Fitting a minibinder to a four-helix bundle protein

A phenylalanine lies among leucines and an isoleucine on the surface of a four-helix bundle protein from Bacteroidota, with charged residues around the edges of the patch. This is the target site, and the sequence shown may be just one domain of the protein. Every structure and every effect on binding described here is computed, not measured.

The target sequence is: MHNFKELIVWQKTRILVKDIYLLTEIFPNEEKFGLSSQIKRAAVSIASNIAEGAGRGSDKDFIRFLDMANGSAFELETQLYLSFDLEFIEEEKLNKVLKQLSEIQKLIYGFKAKLISN

The starting binder is: SEEEEEEEEEEEMPALLKIAKEAIEKGNLDLSDEDDVDLLIDLVLLAKWDGEIEVSESMWEKFKALLKKIHKIEKRKKKRKKKQ

Predicted structure:
Amino acid sequence: MHNFKELIVWQKTRILVKDIYLLTEIFPNEEKFGLSSQIKRAAVSIASNIAEGAGRGSDKDFIRFLDMANGSAFELETQLYLSFDLEFIEEEKLNKVLKQLSEIQKLIYGFKAKLISN
Amino acid sequence: SEEEEEEEEEEEMPALLKIAKEAIEKGNLDLSDEDDVDLLIDLVLLAKWDGEIEVSESMWEKFKALLKKIHKIEKRKKKRKKKQ
Repeated sequence: MHNFKELIVWQKTRILVKDIYLLTEIFPNEEKFGLSSQIKRAAVSIASNIAEGAGRGSDKDFIRFLDMANGSAFELETQLYLSFDLEFIEEEKLNKVLKQLSEIQKLIYGFKAKLISN
Repeated sequence: SEEEEEEEEEEEMPALLKIAKEAIEKGNLDLSDEDDVDLLIDLVLLAKWDGEIEVSESMWEKFKALLKKIHKIEKRKKKRKKKQ
């Protein structure tokens, strides 16, 4: 059985999720069930899909879950820019989490490329 | 035994490095880039999961540590080249 906890891409996503939760603490209370909730859900979905894909028995299934993780990453990226546009977060905090997300997206892309070439 | 385990580990590192070298070449990975080092580790882990190699947990940690050391060396080389 593959231990998804060994994957650096999963480890980095785990850190991103924590940072996203901390980031949303400064959002207006009226966003508790709006943008704040959506951002946290998208972040958690990245980690969950990576872990579930690693638990599957085939490269084809793993690729499918990595595609879903990519989708959640684009959703999170969009929501982060919207949060900045609405002045919920400062540019410095935006750039920090965008850099973390970009690193994760690079790892997903490279890992998926290897699985496809198998 | 500890002696049998050590002998297996001595052969494991060269095999890990061979897999790593192939992954670096095929992906054109740049070891001065931390993201490429992280990707390399995950790609070698995938090979381990696929059964291309069996390694002790001790050797796996040594391999990851070696790649991190190589990253620091390559990062310093790239920094010096930019100054020249």

The binder has three helices and lays the second across the site, near the target's Leu7, Ile8, Leu107 and Phe111. Each mutant is made from the best design so far, the incumbent, and is compared with it.

The binder's Asp35 forms a salt bridge with the target's Lys106 and lies against the like-charged Glu103. Would lysine in place of Asp35 hurt the predicted grip on the target? Yes, it is predicted to weaken binding. The lysine touches both residues but forms no salt bridge, and elsewhere the binder's Trp49 gains a backbone hydrogen bond with the target's His2. The likely trouble is that one charge conflict has been traded for another, now with Lys106.

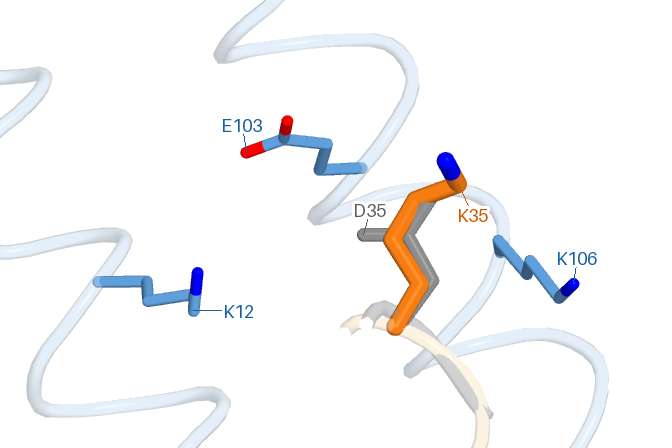
Lysine (orange) in place of Asp35 (gray), with the target's Lys12, Glu103 and Lys106 in blue. Only one of the repeated predictions is pictured each time, with dashes for its possible hydrogen bonds; a bond that most other predictions lack is treated as absent in the text.

The binder's Ile41 rests against the target's Ile8. Is a colleague right to expect poorer binding with tyrosine in place of Ile41? Yes, the prediction agrees. The tyrosine still meets Ile8 and finds no other partner. The contacts do not explain the loss, though a compact aliphatic side chain may simply fit Ile8 better than a large ring.

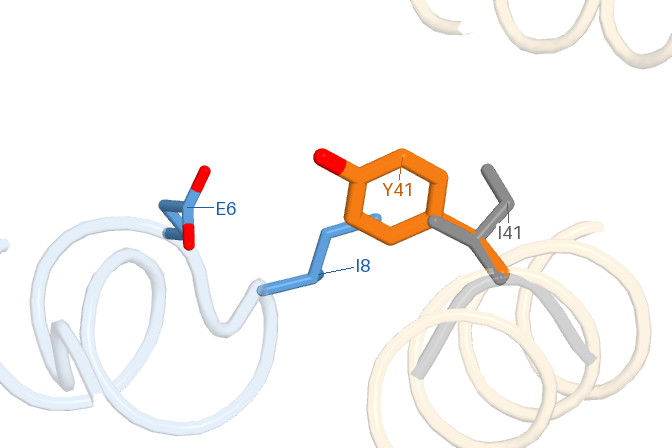
Tyrosine in place of Ile41, with the target's Glu6 and Ile8.

The binder's Leu46 contacts the target's Phe111 and Leu115. Does isoleucine in place of Leu46 enhance predicted affinity over the incumbent? No, predicted affinity is diminished. Isoleucine keeps Phe111 but misses Leu115, and the binder's Asp38 loses touch with the target's Leu107. Branching closer to the backbone probably leaves this side chain the wrong shape to cover both partners.

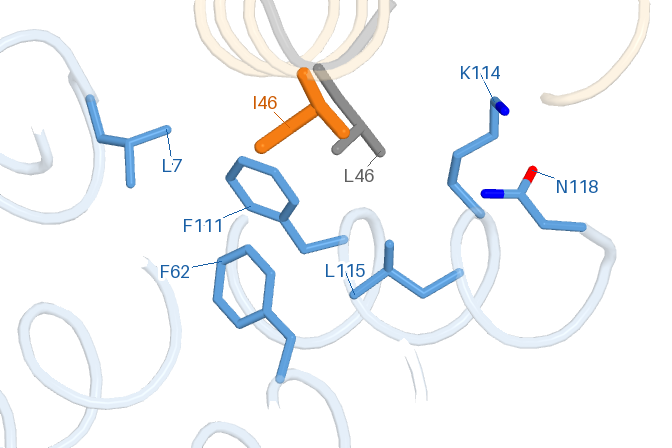
Isoleucine in place of Leu46, with target residues including Phe111 and Leu115.

If we put lysine in place of Leu46, giving up the same leucine that spans the target's Phe111 and Leu115, do we lose predicted affinity? No, we gain it, and this mutant becomes the incumbent. Lysine keeps both contacts and adds a salt bridge with the target's Asp59, although the binder's Trp49 loses its hydrogen bond to the target's Glu6. The long hydrocarbon stem seems to do the leucine's job while carrying a positive tip out to an acidic neighbor.

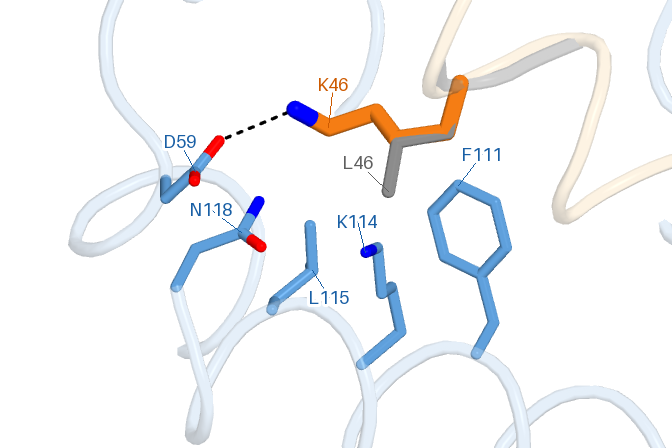
Lysine in place of Leu46, with target residues including Asp59, Phe111 and Leu115.

In the incumbent, now carrying Lys46, the binder's Leu39 touches the target's Leu107, Gly110 and Phe111. Briefly, what does lysine in place of Leu39 do to predicted binding? It impairs it severely. Only the contact with Gly110 survives, and the return of the hydrogen bond from the binder's Trp49 to the target's Glu6 does not compensate. Unlike Lys46, this lysine finds no acidic partner, so it probably brings an unpaired charge to a spot that suits hydrocarbon.

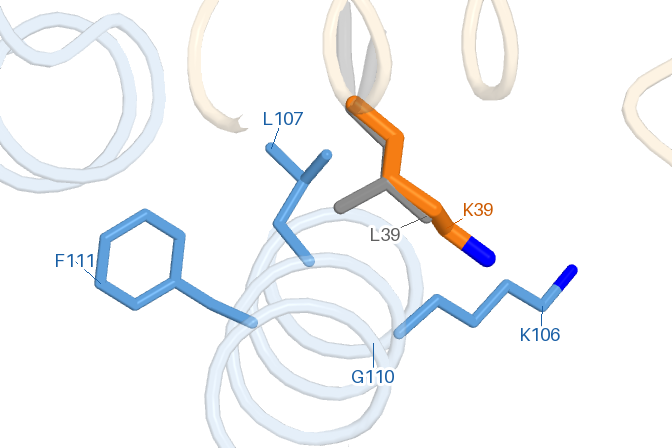
Lysine in place of Leu39, with the target's Lys106, Leu107, Gly110 and Phe111.

The binder's Asp50 sits close to another negative charge, the target's Asp59. Would glutamate in place of Asp50 hurt the modelled grip? Yes, modelled binding weakens. The longer acid remains near Asp59. At the target's Glu6, the binder's Trp49 regains its hydrogen bond while the binder's Lys48 loses a salt bridge. Lengthening the side chain apparently leaves the repulsion unresolved, and the lost bridge may add to the cost.

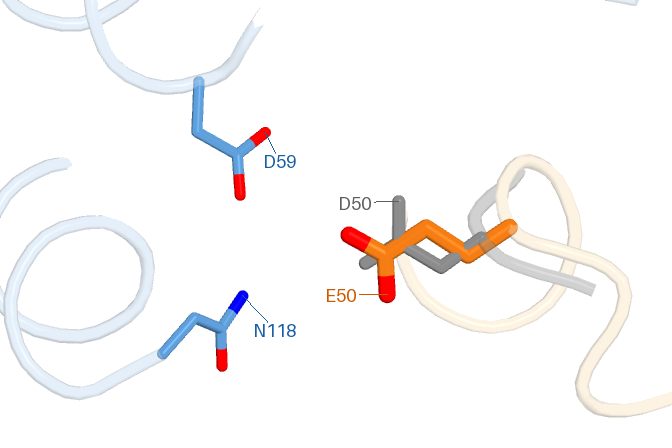
Glutamate in place of Asp50, with the target's Asp59 and Asn118.

The binder's Asp42 nestles among the target's Leu7, Ile8 and Phe111 and hydrogen-bonds to the backbone of Ile8 and Val9. Is it true, as a colleague thinks, that glutamate in place of Asp42 should bind more poorly than the incumbent? Yes, the prediction bears that out. Glutamate keeps all these interactions, and the binder's Trp49 again bonds to the target's Glu6. However, the binder's Asp35 parts from the target's Glu103, and the binder's Leu43 from Phe111. Holding the same backbone groups with a longer side chain may nudge the helix out of position.

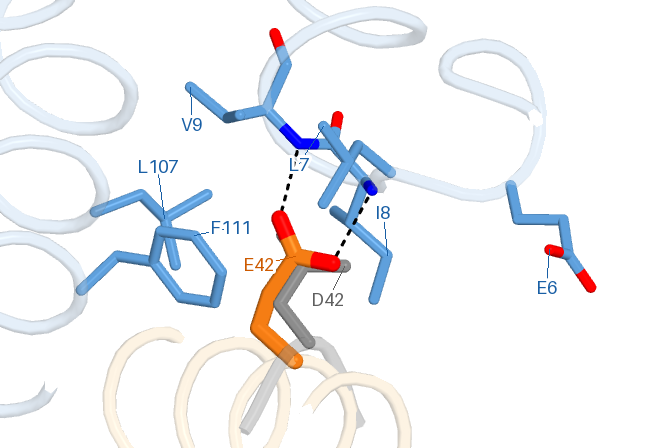
Glutamate in place of Asp42, with target residues including Leu7, Ile8, Val9 and Phe111.

The binder's Leu43 lies against the target's Phe111 and Lys114. Does phenylalanine in place of Leu43 raise computed affinity above the incumbent's? No, computed affinity drops. The ring keeps both partners and also reaches the target's Gly110, while the binder's Trp49 picks up the target's Phe4 and the hydrogen bond to Glu6. These gains do not explain the result, and they show that more contacts need not mean a better fit.

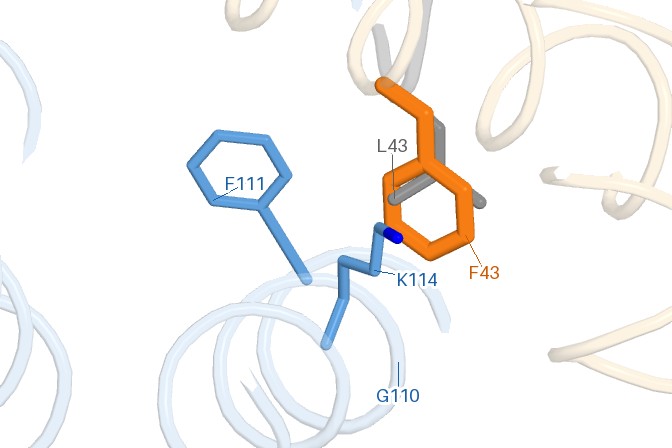
Phenylalanine in place of Leu43, with the target's Gly110, Phe111 and Lys114.

The binder's Asp35 still bridges to the target's Lys106 while sitting uncomfortably near Glu103. If we put threonine in place of Asp35, do we lose predicted affinity? No, it rises, and threonine joins Lys46 in the new incumbent. Threonine touches Glu103 and Lys106 and adds the target's Leu107. Elsewhere, the binder's Glu34 gains a salt bridge with the target's Lys12, and the binder's Asp50 a hydrogen bond with the target's Asn118. Since threonine and lysine both give up the original salt bridge, that loss alone cannot account for lysine's result. More likely, either charge conflicts with one neighbor here, whereas a small neutral residue suits both.

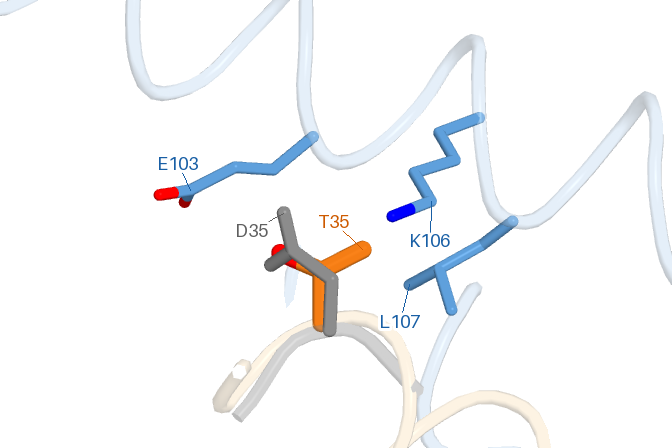
Threonine in place of Asp35, with the target's Glu103, Lys106 and Leu107.

Leu16, in the binder's first helix, has no lasting contact with the target. In short, what does alanine in place of Leu16 mean for binding? No clear effect is predicted, so the incumbent stays. Alanine makes no contact either. The links from the binder's Lys48 to the target's Glu6 and from the binder's Asp50 to the target's Asn118 disappear, which suggests that neither is essential.

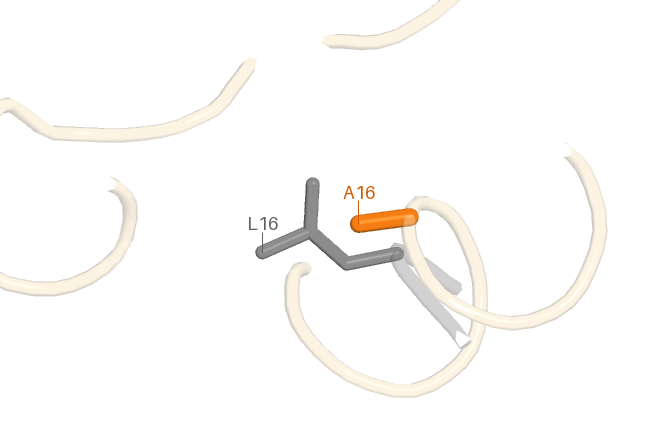
Alanine in place of Leu16, with no target residue close enough to draw.

Lys68, in the binder's third helix, also stays clear of the target. Would arginine in place of Lys68 hurt the predicted grip? No, binding is expected to hold steady, and the incumbent is retained. Arginine just grazes the target's Ile8, presumably too lightly to matter.

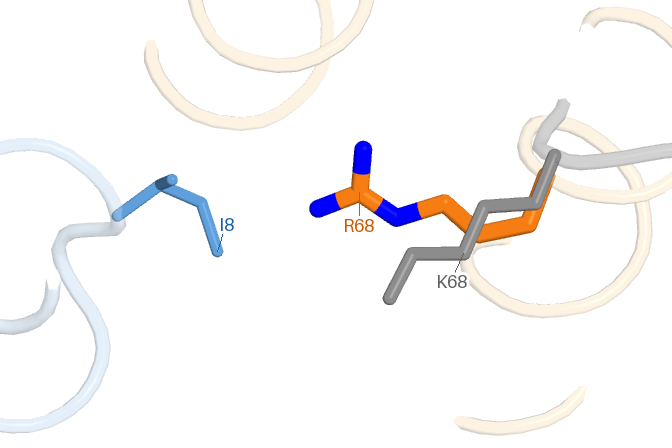
Arginine in place of Lys68, with the target's Ile8.

Glu9, in the binder's first helix, has no regular partner on the target. Is a colleague right that aspartate in place of Glu9 should bind more poorly? No, predicted binding is comparable, and the incumbent stands. Aspartate likewise stays off the target, and shortening an acid outside the interface probably changes little.

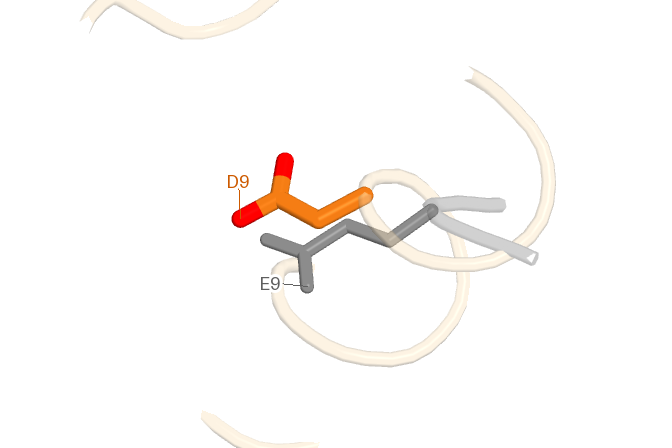
Aspartate in place of Glu9, with no target residue near enough to show.

Lys83, near the binder's C-terminus, makes no sustained contact with the target. Does glutamine in place of Lys83 enhance predicted affinity? No, it comes out about equal, so the substitution is not kept. Glutamine finds no partner either, and this charge appears to contribute little at the interface.

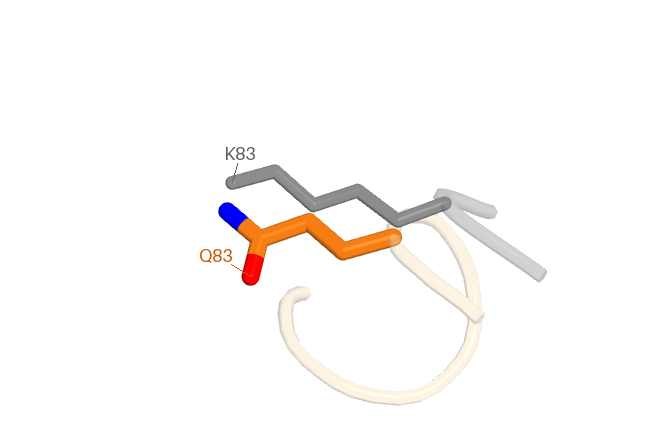
Glutamine in place of Lys83, with no target residue within drawing range.

In the incumbent with Thr35 and Lys46, the binder's Asp42 still holds the backbone of the target's Ile8 and Val9 and touches Leu7, Ile8 and Phe111. If we put glutamate in place of Asp42 in this setting, do we lose predicted affinity? Yes, it falls here too. Glutamate preserves those interactions and also presses on Val9, but the binder's Leu43 again leaves Phe111. The hydrogen bond from the binder's Lys26 to the target's Ser117 goes as well, as does the bridge from the binder's Glu34 to the target's Lys12. The repeat supports the idea that extra length here disturbs the fit elsewhere.

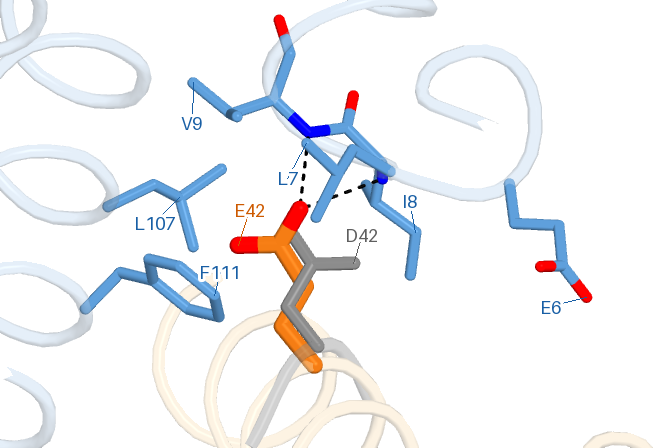
Glutamate in place of Asp42 in the binder carrying Thr35, with target residues including Leu7, Ile8, Val9 and Phe111.

The binder's Leu45 leans on the target's Glu6 and Leu7. Briefly, how does tryptophan in place of Leu45 affect modelled binding? It impairs it. The tryptophan keeps both contacts, hydrogen-bonds to Glu6 and reaches the target's Phe111. Meanwhile, the binder's Trp49 loses Leu7, and the binder's Asp50 loses its bond to the target's Asn118. The new ring may win its contacts by crowding Trp49, one helical turn away.

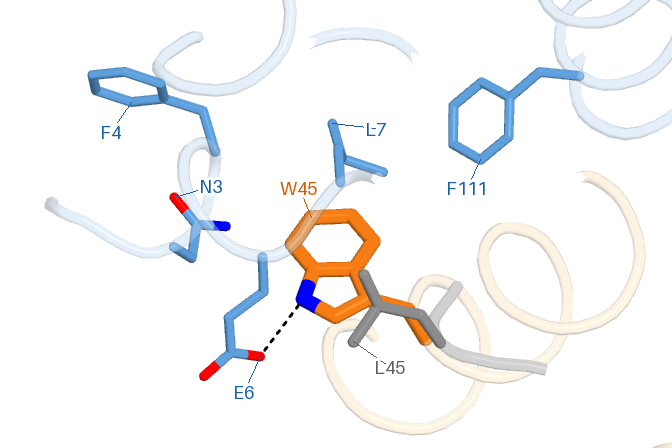
Tryptophan in place of Leu45, with the target's Asn3, Phe4, Glu6, Leu7 and Phe111.

Ile73, in the binder's third helix, lies outside the interface. Would valine in place of Ile73 hurt the computed grip? No, computed binding stays much the same, as does the incumbent. Valine has no lasting target contact either, so trimming this side chain likely leaves the binding surface intact.

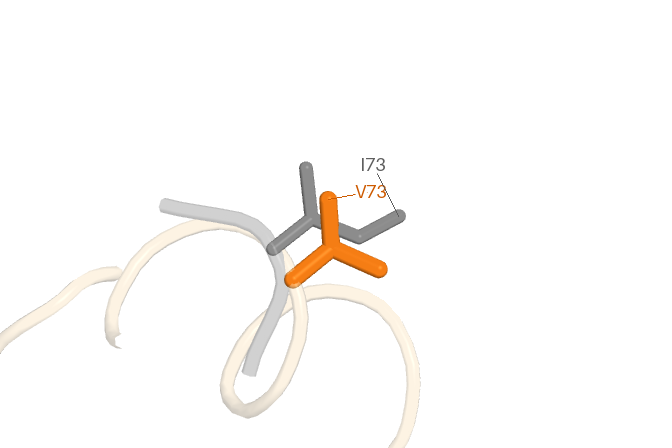
Valine in place of Ile73, with no target residue close enough to appear.

The binder's Asp42 sits by the target's Leu7, Ile8 and Phe111, bonded to the backbone of Ile8 and Val9. Is it true, as a colleague suspects, that histidine in place of Asp42 should bind more poorly? Yes, and the predicted loss is large. Histidine keeps the backbone bonds and the old neighbors, adding the target's Val9 and Leu107. Yet the binder's Lys26, Thr35 and Leu43 lose the target's Ser117, Glu103 and Phe111, respectively. As with glutamate, a bigger side chain seems to unseat the binder. Histidine probably also lacks the negative charge that suits backbone NH groups near the start of a helix, which could explain its steeper penalty.

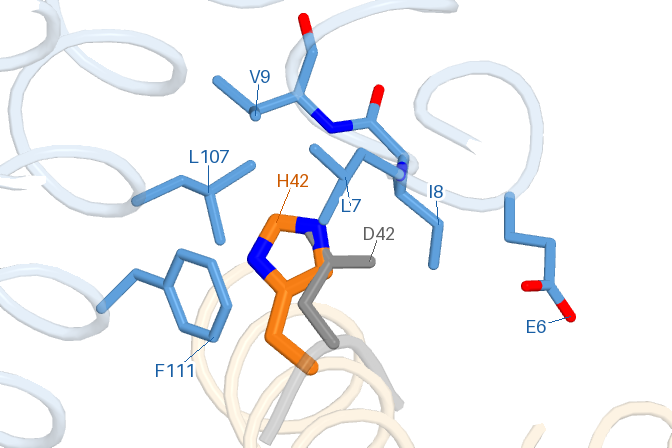
Histidine in place of Asp42, with target residues including Leu7, Ile8, Val9, Leu107 and Phe111.

The best design overall carries threonine in place of Asp35 and lysine in place of Leu46. It is predicted to bind far better than the starting design, and its interface is modelled with confidence.

Its sequence is: SEEEEEEEEEEEMPALLKIAKEAIEKGNLDLSDETDVDLLIDLVLKAKWDGEIEVSESMWEKFKALLKKIHKIEKRKKKRKKKQ

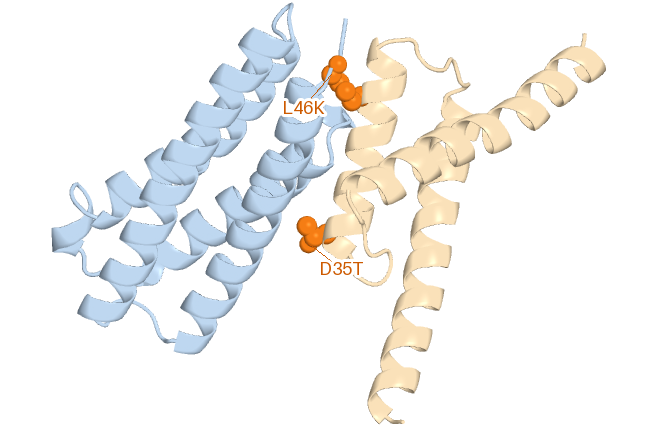
The whole final complex, with the target pale blue, the binder pale orange and the side chains that differ from the start as orange spheres.

The predictions favor a binder whose second helix carries the interface with closely sized side chains. At binder position 42 they prefer a short aspartate that holds the backbone of the target's Ile8 and Val9. Around it they favor the aliphatic Leu39, Ile41, Leu43 and Leu45, which lie respectively by the target's Gly110, Ile8, Phe111 and Leu7. The binder's Trp49 covers the target's His2, Asn3, Leu7 and Ala54, though no substitution tests its importance.

Toward the edges, the predictions favor matching the local charges. Binder position 46 does best with lysine, whose stem crosses the target's Phe111 and Leu115 and whose tip meets Asp59. Position 35 does best with a small neutral threonine between the target's Glu103 and Lys106. In the modelled complex, the binder's Glu34 and Asp38 also pair with the target's Lys12, its Asp33 and Asp36 with Lys106, and its Lys48 with Glu6.

The predictions argue most strongly against lysine at binder position 39 and histidine at 42. They also disfavor lysine at 35, isoleucine at 46, longer acids at 42 and 50, and aromatic rings at 41, 43 and 45, even where these add contacts. The substitutions tried in the first and third helices leave predicted binding about where it was.